# A nanobody against a SpoVT-AbrB domain-containing protein

The starting design was a nanobody modelled against a SpoVT-AbrB domain-containing protein from Thermoprotei. Binding is judged here from the interfaces of predicted structures, so structures and outcomes alike are computed, not measured.

Target: MMKELRLKVKVDSKGRVTIPQHIRESLSIGTGTYFEMMVDFENKQIVLKPLIKGRSEGIVLDVVVKANTAKDLYEIMNTCIEGGYDIISFNCIHGEAYECTLSVYAIDEEQASKLRRLLHNYLRI

Starting nanobody: QVQLVESGGGSVQAGGSLRLSCAASGVISRAVFTGWFRQAPGKQREFVAAIIGSGGSTYYADSVKGRFTITRDNAKNTMYLQMDSLKPEDTAVYYCNALGSNPYDGNGNYWGQGTQVTVSS

Computed backbone of the complex, before any changes:
């Protein structure tokens, strides 16, 4: 059974909204908590989900990758999954090749350091 | 967290059509990769078609481009592969695949059990 709480929040001049303190406390959301932002352009909705595994202790990495084929894209994503990373987002721009921004969650600094080696054939930086 | 079940395989004459379905028990619309692979006897599994990213862009292997169409029905949590102008070279076991990545729903590489497609000359 789902229960719904409805609240009014206002975007300020810097594009910020406040998650009220009692909601943050109820959901165990502390300072430094990362969220996955899911945007539904058709329905004009934004959904924010806290990264429970990565609250203040995990590491979020943003990497830019370049791939020529969908098979390359599969290999990039599967490499992250097999390496124990959570893929937060994956967005591509189509040009002569696919240039994609990949956001992943690493459980610790050792895992974060390994990602560049695992993806070295695809890194754009 | 995602279980995938393929259906729609079978035997068909060259030039014919088949439509494969992949029903998911989890939320397929949040997968970063959903697609189809195939494996012919004695060959390695090869990529066929995919829907990648939140925008739902479609991608195809060169060997099937223009003949196969991948679609996804998020309301039914089902992915489809429409296969037209089938050739004997398309004979294979077809597997649906999803790469799910979400801290709430779990992270994983999910495969169905496969459905046989046989194209006779």

Numbering is sequential along each chain, without an antibody scheme. The nanobody lay across a target helix bearing Ala70, Leu73, Tyr74, Met77 and Ile81, and the neighbouring strands. Its Val32 and Phe33 (CDR1), Phe37 and Phe47 (framework), Ile52 and Tyr59 (CDR2) and Leu99 (CDR3) covered this largely hydrophobic surface. Further along CDR3, Ser101, Asn107 and Asn109 supplied hydrogen bonds.

## CDR3 around the target's Ile81

Trial 1 introduced Gly108Trp, which was expected to give a stronger binder and became the current lead. Like the glycine, the tryptophan only grazed the target's Ile81, so its own contacts did not explain the gain. Elsewhere, the binder's Asn107 gained a hydrogen bond to the Ile81 backbone, Tyr59 moved from target Ala70 to Cys92, and Ser54 lost a hydrogen bond.

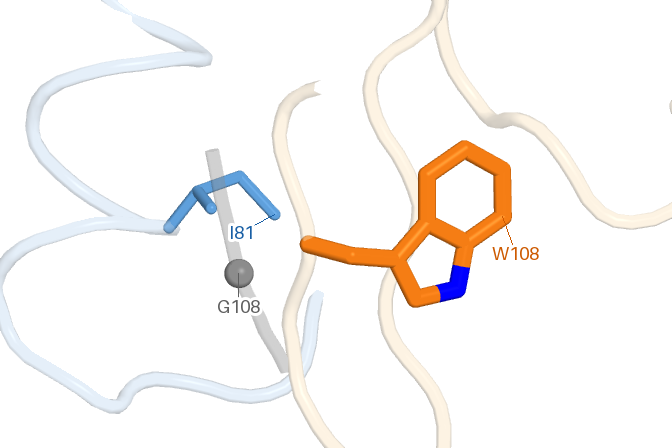
Gly108Trp beside target Ile81, with the old side chain gray, the new one orange and target residues blue. Only one of the repeated predictions is pictured each time, with dashes for its possible hydrogen bonds; the description keeps to bonds found in a majority of the models.

Trial 2 paired Ser101Asn with Asn107Leu, and a much weaker binder was expected. Ser101 had hydrogen-bonded to the target backbone at Ile87, and Asn107 at Ile81 and Tyr85. Leucine's side chain cannot form such bonds, which may have mattered, but the variant could not be placed reliably.

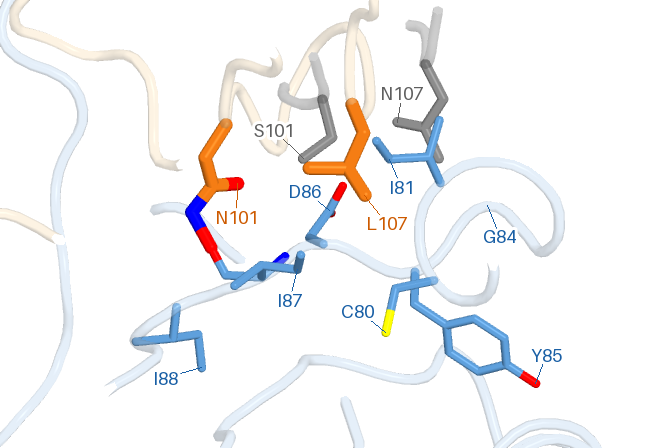
Ser101Asn and Asn107Leu near target Ile81, Tyr85, Asp86 and Ile87.

In trial 3, Gly100Thr with Asn102Met was also expected to be a far weaker binder. The original residues had only brushed the target's Ile81 and Glu36, respectively. No dependable pose emerged, and such faint contacts offered little explanation.

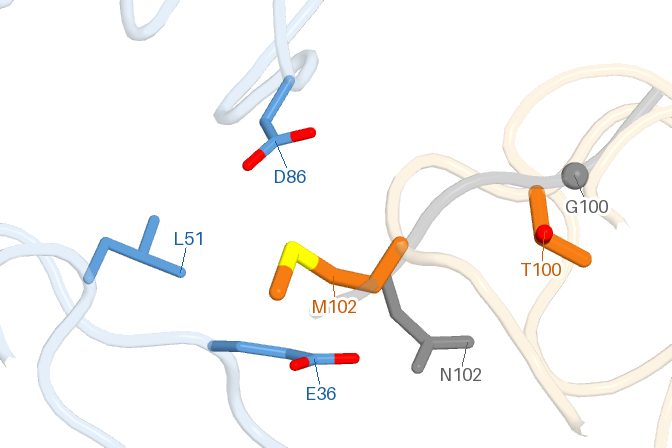
Gly100Thr and Asn102Met with target Glu36, Leu51 and Asp86.

Trial 4 combined Asn107His and Asn109His, giving an expected weaker binder. His109 kept the hydrogen bonds to the target's Tyr74 and Asn78. His107 still bonded to the Tyr85 backbone but left Ile81 for Gly84 and Asp86, hydrogen-bonding to the latter. The binder's Tyr59 also lost target Cys92. Preserving polar contacts was apparently not enough.

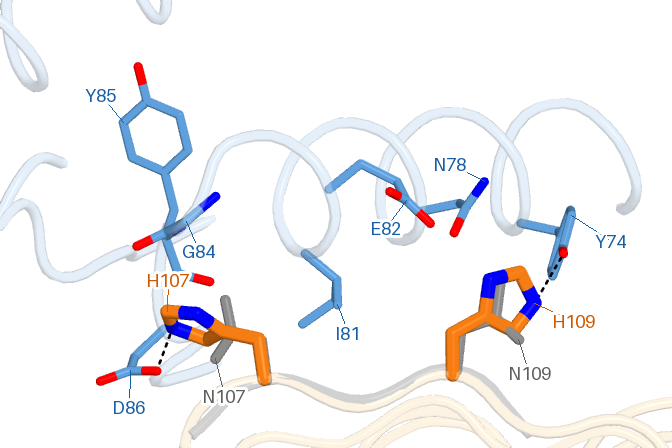
Asn107His and Asn109His near target Tyr74, Asn78, Tyr85 and Asp86, with the old binder laid onto the new pose.

## The hydrophobic patch and flanking CDR3 sites

Trial 5 tested Tyr59Asp with Asn102Arg, and the result was expected to be a weaker binder. Tyr59 had rested against the target's Leu73, Cys92 and Tyr98. Aspartate kept only Tyr98 of these and hydrogen-bonded to the Ala70 backbone, while Arg102 found no lasting partner. The nanobody moved, pulling its Ile52 off target Met77 and Phe90. A short, charged side chain probably covered this nonpolar patch less well than a ring.

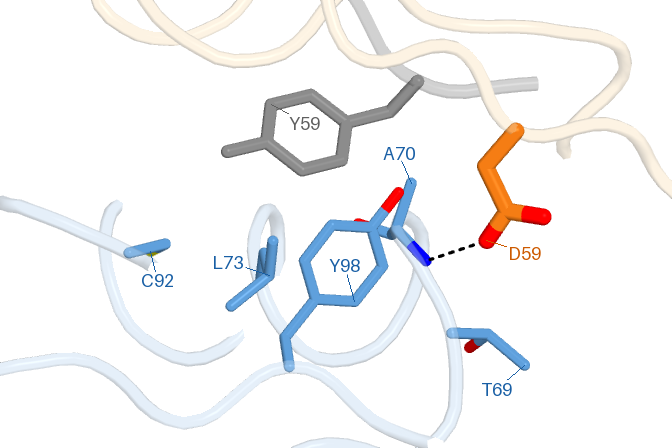
Tyr59Asp among target Ala70, Leu73, Cys92 and Tyr98.

Phe33Ile and Asn107Val, in trial 6, made for a much weaker expected binder. The pair removed an aromatic ring from the target's Tyr74 and Met77, along with the amide that had reached the target backbone. Either loss could have mattered, and the new pose was too uncertain to say which.

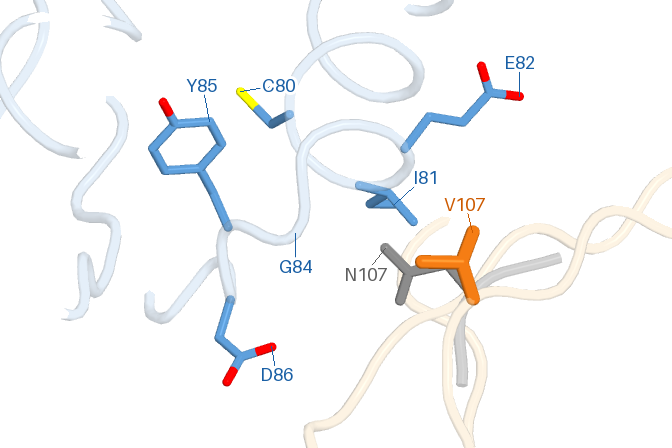
Asn107Val near target Ile81, Tyr85 and Asp86.

## CDR3 beside the target's Asp86 and Ile87

Trial 7 brought in Gly100Ile and Ser101Arg, and a far weaker binder was expected. Two bulky residues replaced small ones where the loop had bonded to the target's Ile87 backbone. Crowding was plausible, though no trustworthy pose was available to show it.

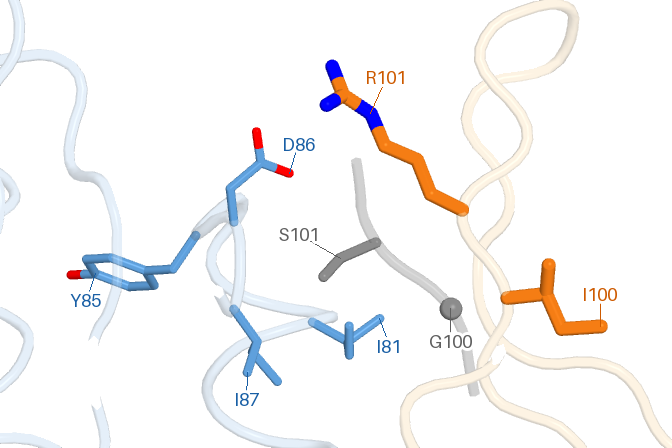
Gly100Ile and Ser101Arg near target Ile81, Asp86 and Ile87, with the variant laid onto the earlier pose.

Trial 8 tested Gly100Thr alone, which was expected to be a weaker binder. The glycine had made little contact, yet the variant's placement became uncertain. A branched side chain may have restricted the shape of the loop in this sequence context.

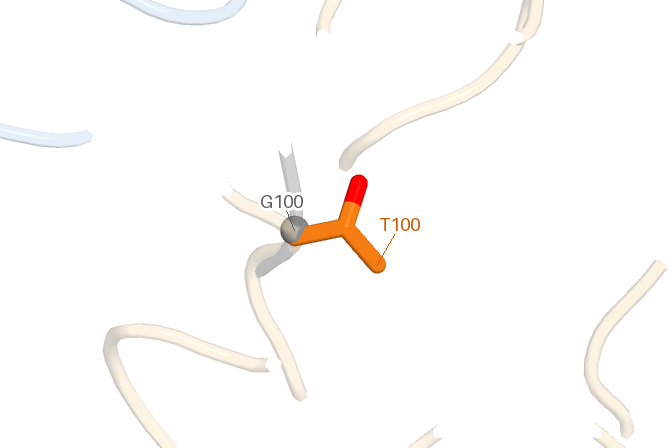
Gly100Thr, with the variant laid onto the earlier pose and no target residue close enough to draw.

With Gly100Thr and Ser101Asn together, trial 9 yielded an expected stronger binder, and both replacements entered the current lead. Thr100 only skimmed the target's Ile81. Asn101 kept the hydrogen bond to the Ile87 backbone and also nestled against Asp86 and Ile87. The binder's Trp108 now lay against target Ile81 and Glu82 and hydrogen-bonded to Asn78, while Asn107 let go of Ile81 and Tyr85. Comparison with trial 8 suggested that Asn101 let the loop settle differently with threonine present.

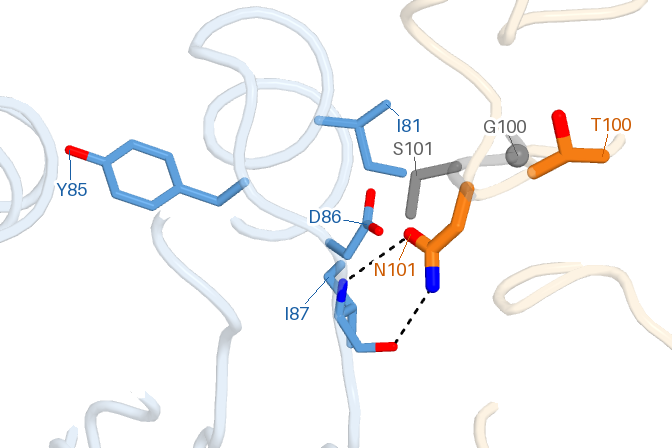
Gly100Thr and Ser101Asn beside target Ile81, Tyr85, Asp86 and Ile87.

## The tip and base of CDR3, and the CDR2 edge

Trial 10 combined Tyr59Arg and Asn109Asp, for a much weaker expected binder. Charges replaced both the ring against the target's Leu73, Cys92 and Tyr98 and the neutral amide bonded to Tyr74. Burying either could be costly, but the prediction settled on no clear arrangement.

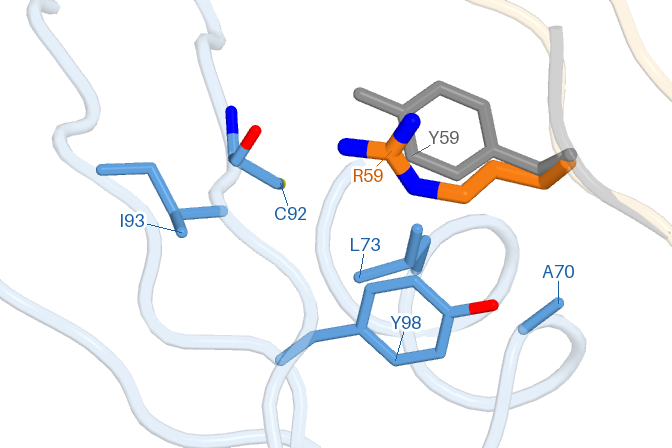
Tyr59Arg near target Leu73, Cys92 and Tyr98, with the variant laid onto the earlier pose.

Trial 11 made the replacements Asn102Met and Pro103Thr. The variant was expected to be a stronger binder and took over as the current lead. Neither old residue had held a consistent contact, nor did Thr103, but Met102 reached the target's Ile81, a natural partner for a flexible, nonpolar chain. Removing proline may have helped the loop turn that way. Met102 had fared differently in trial 3, so any benefit probably depended on its neighbours.

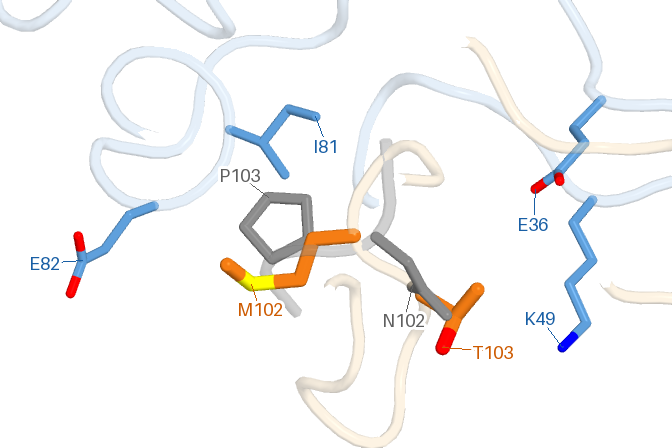
Asn102Met and Pro103Thr with target Glu36, Lys49, Ile81 and Glu82, the old binder laid onto the new pose.

In trial 12, Tyr104Trp with Asn109Val was expected to be a far weaker binder. Tyr104 had no persistent contact in the current lead, whereas Asn109 hydrogen-bonded to the target's Tyr74, which a valine side chain cannot do. That loss was a possible cause, although the variant could not be positioned with confidence.

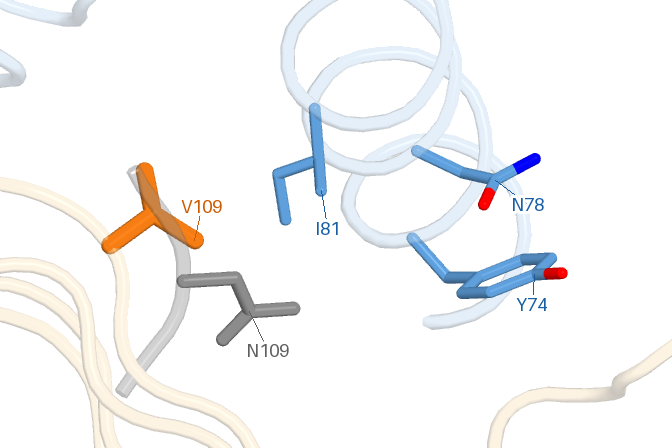
Asn109Val near target Tyr74, Asn78 and Ile81.

A much weaker binder was likewise expected from Asn101Ser with Asn109Thr, in trial 13. The asparagines had hydrogen-bonded to the target's Ile87 backbone and Tyr74, respectively. Their shorter replacements may have lacked reach, but no reliable pose showed this.

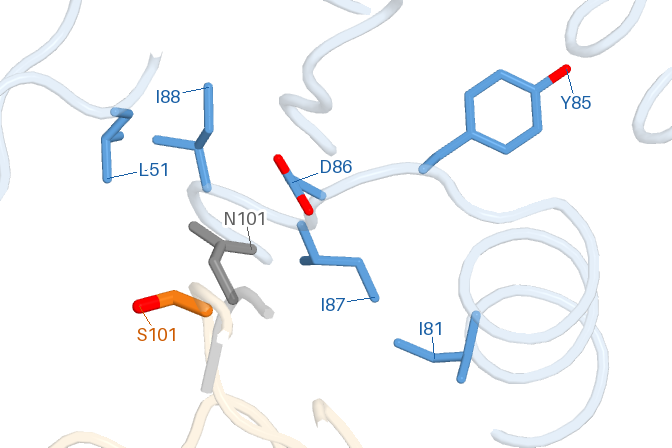
Asn101Ser near target Ile81, Asp86 and Ile87.

Trial 14 reverted two positions, Asn101Ser and Trp108Gly, and was expected to give a far weaker binder. Ser101 still touched the target's Ile87 but lost the hydrogen bond and the Asp86 contact. Gly108 kept only a faint touch on Ile81. As the nanobody repositioned, its Met102 left Ile81 and its Arg30 approached the target's similarly charged Lys49.

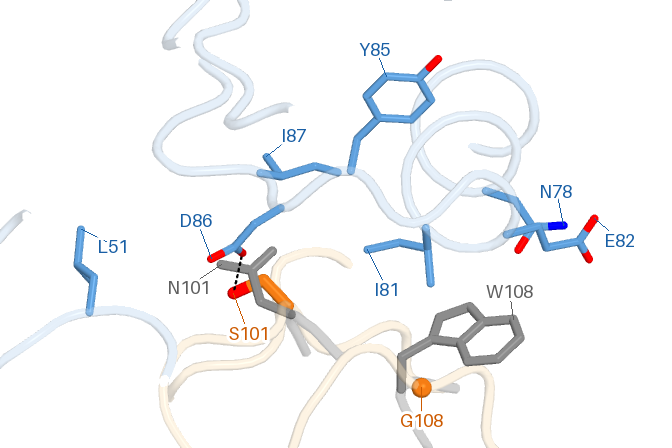
Asn101Ser and Trp108Gly with target Asn78, Ile81, Glu82, Asp86 and Ile87.

Tyr59Gln with Asn101Arg, in trial 15, was expected to be a much weaker binder. It gave up the ring against the target's Leu73, Cys92 and Tyr98, and put a long, charged chain where the amide had fitted against Asp86 and Ile87. With the pose unresolved, neither change could be singled out.

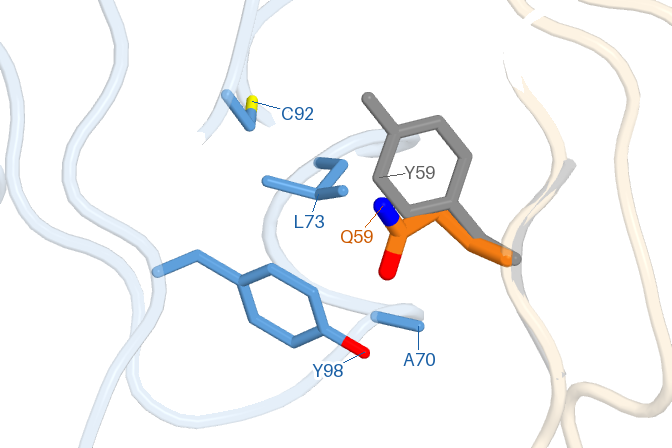
Tyr59Gln near target Leu73, Cys92 and Tyr98, with the variant laid onto the earlier pose.

Trial 16 tested Trp108Gly alone, and the variant was expected to be about as strong a binder as the current lead, which was kept. Glycine lost the hydrogen bond to the target's Asn78 and the packing against Ile81 and Glu82, at little apparent cost. This pointed to Asn101Ser as the damaging change in trial 14, at least with tryptophan absent.

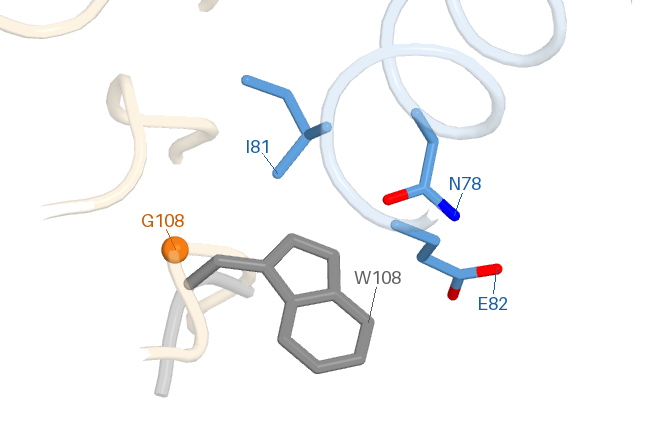
Trp108Gly beside target Asn78, Ile81 and Glu82.

## The whole interface

The best design came from trial 11 and carried Gly100Thr, Ser101Asn, Asn102Met, Pro103Thr and Gly108Trp, all in CDR3. It was expected to be a much stronger binder than the start, with moderate confidence in its predicted interface.

Final nanobody: QVQLVESGGGSVQAGGSLRLSCAASGVISRAVFTGWFRQAPGKQREFVAAIIGSGGSTYYADSVKGRFTITRDNAKNTMYLQMDSLKPEDTAVYYCNALTNMTYDGNWNYWGQGTQVTVSS

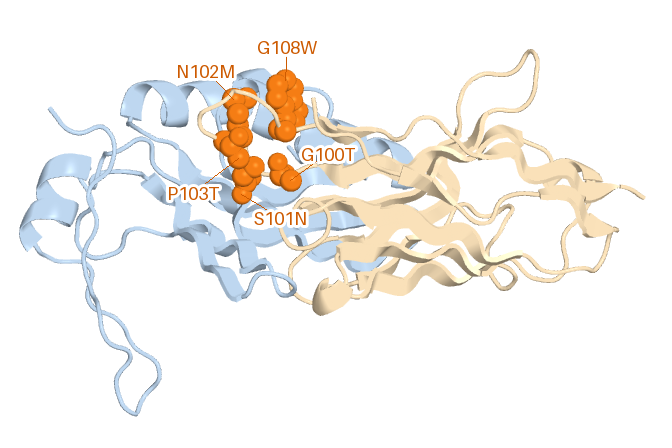
The final complex, with the target pale blue, the binder pale orange and side chains that differ from the start as orange spheres.

## What the target wants

The predictions favored nonpolar and aromatic cover over the target's Leu73, Tyr74, Met77 and Phe90, supplied by the binder's Val32, Phe33, Phe37, Ile52, Tyr59 and Leu99. At the edges they favored neutral amides: Asn101 against the target's Ile87 backbone and Asn109 against Tyr74. The target's Ile81 accommodated nonpolar side chains from binder positions 102 and 108, although Trp108 appeared dispensable in the final loop.

They disfavored Thr100 without Asn101, arginine at 101, charged or amide replacements for Tyr59, and replacing Asn109 or, in the earlier loop, Asn107. Most of these changes were tested only in pairs, so their individual costs remained uncertain.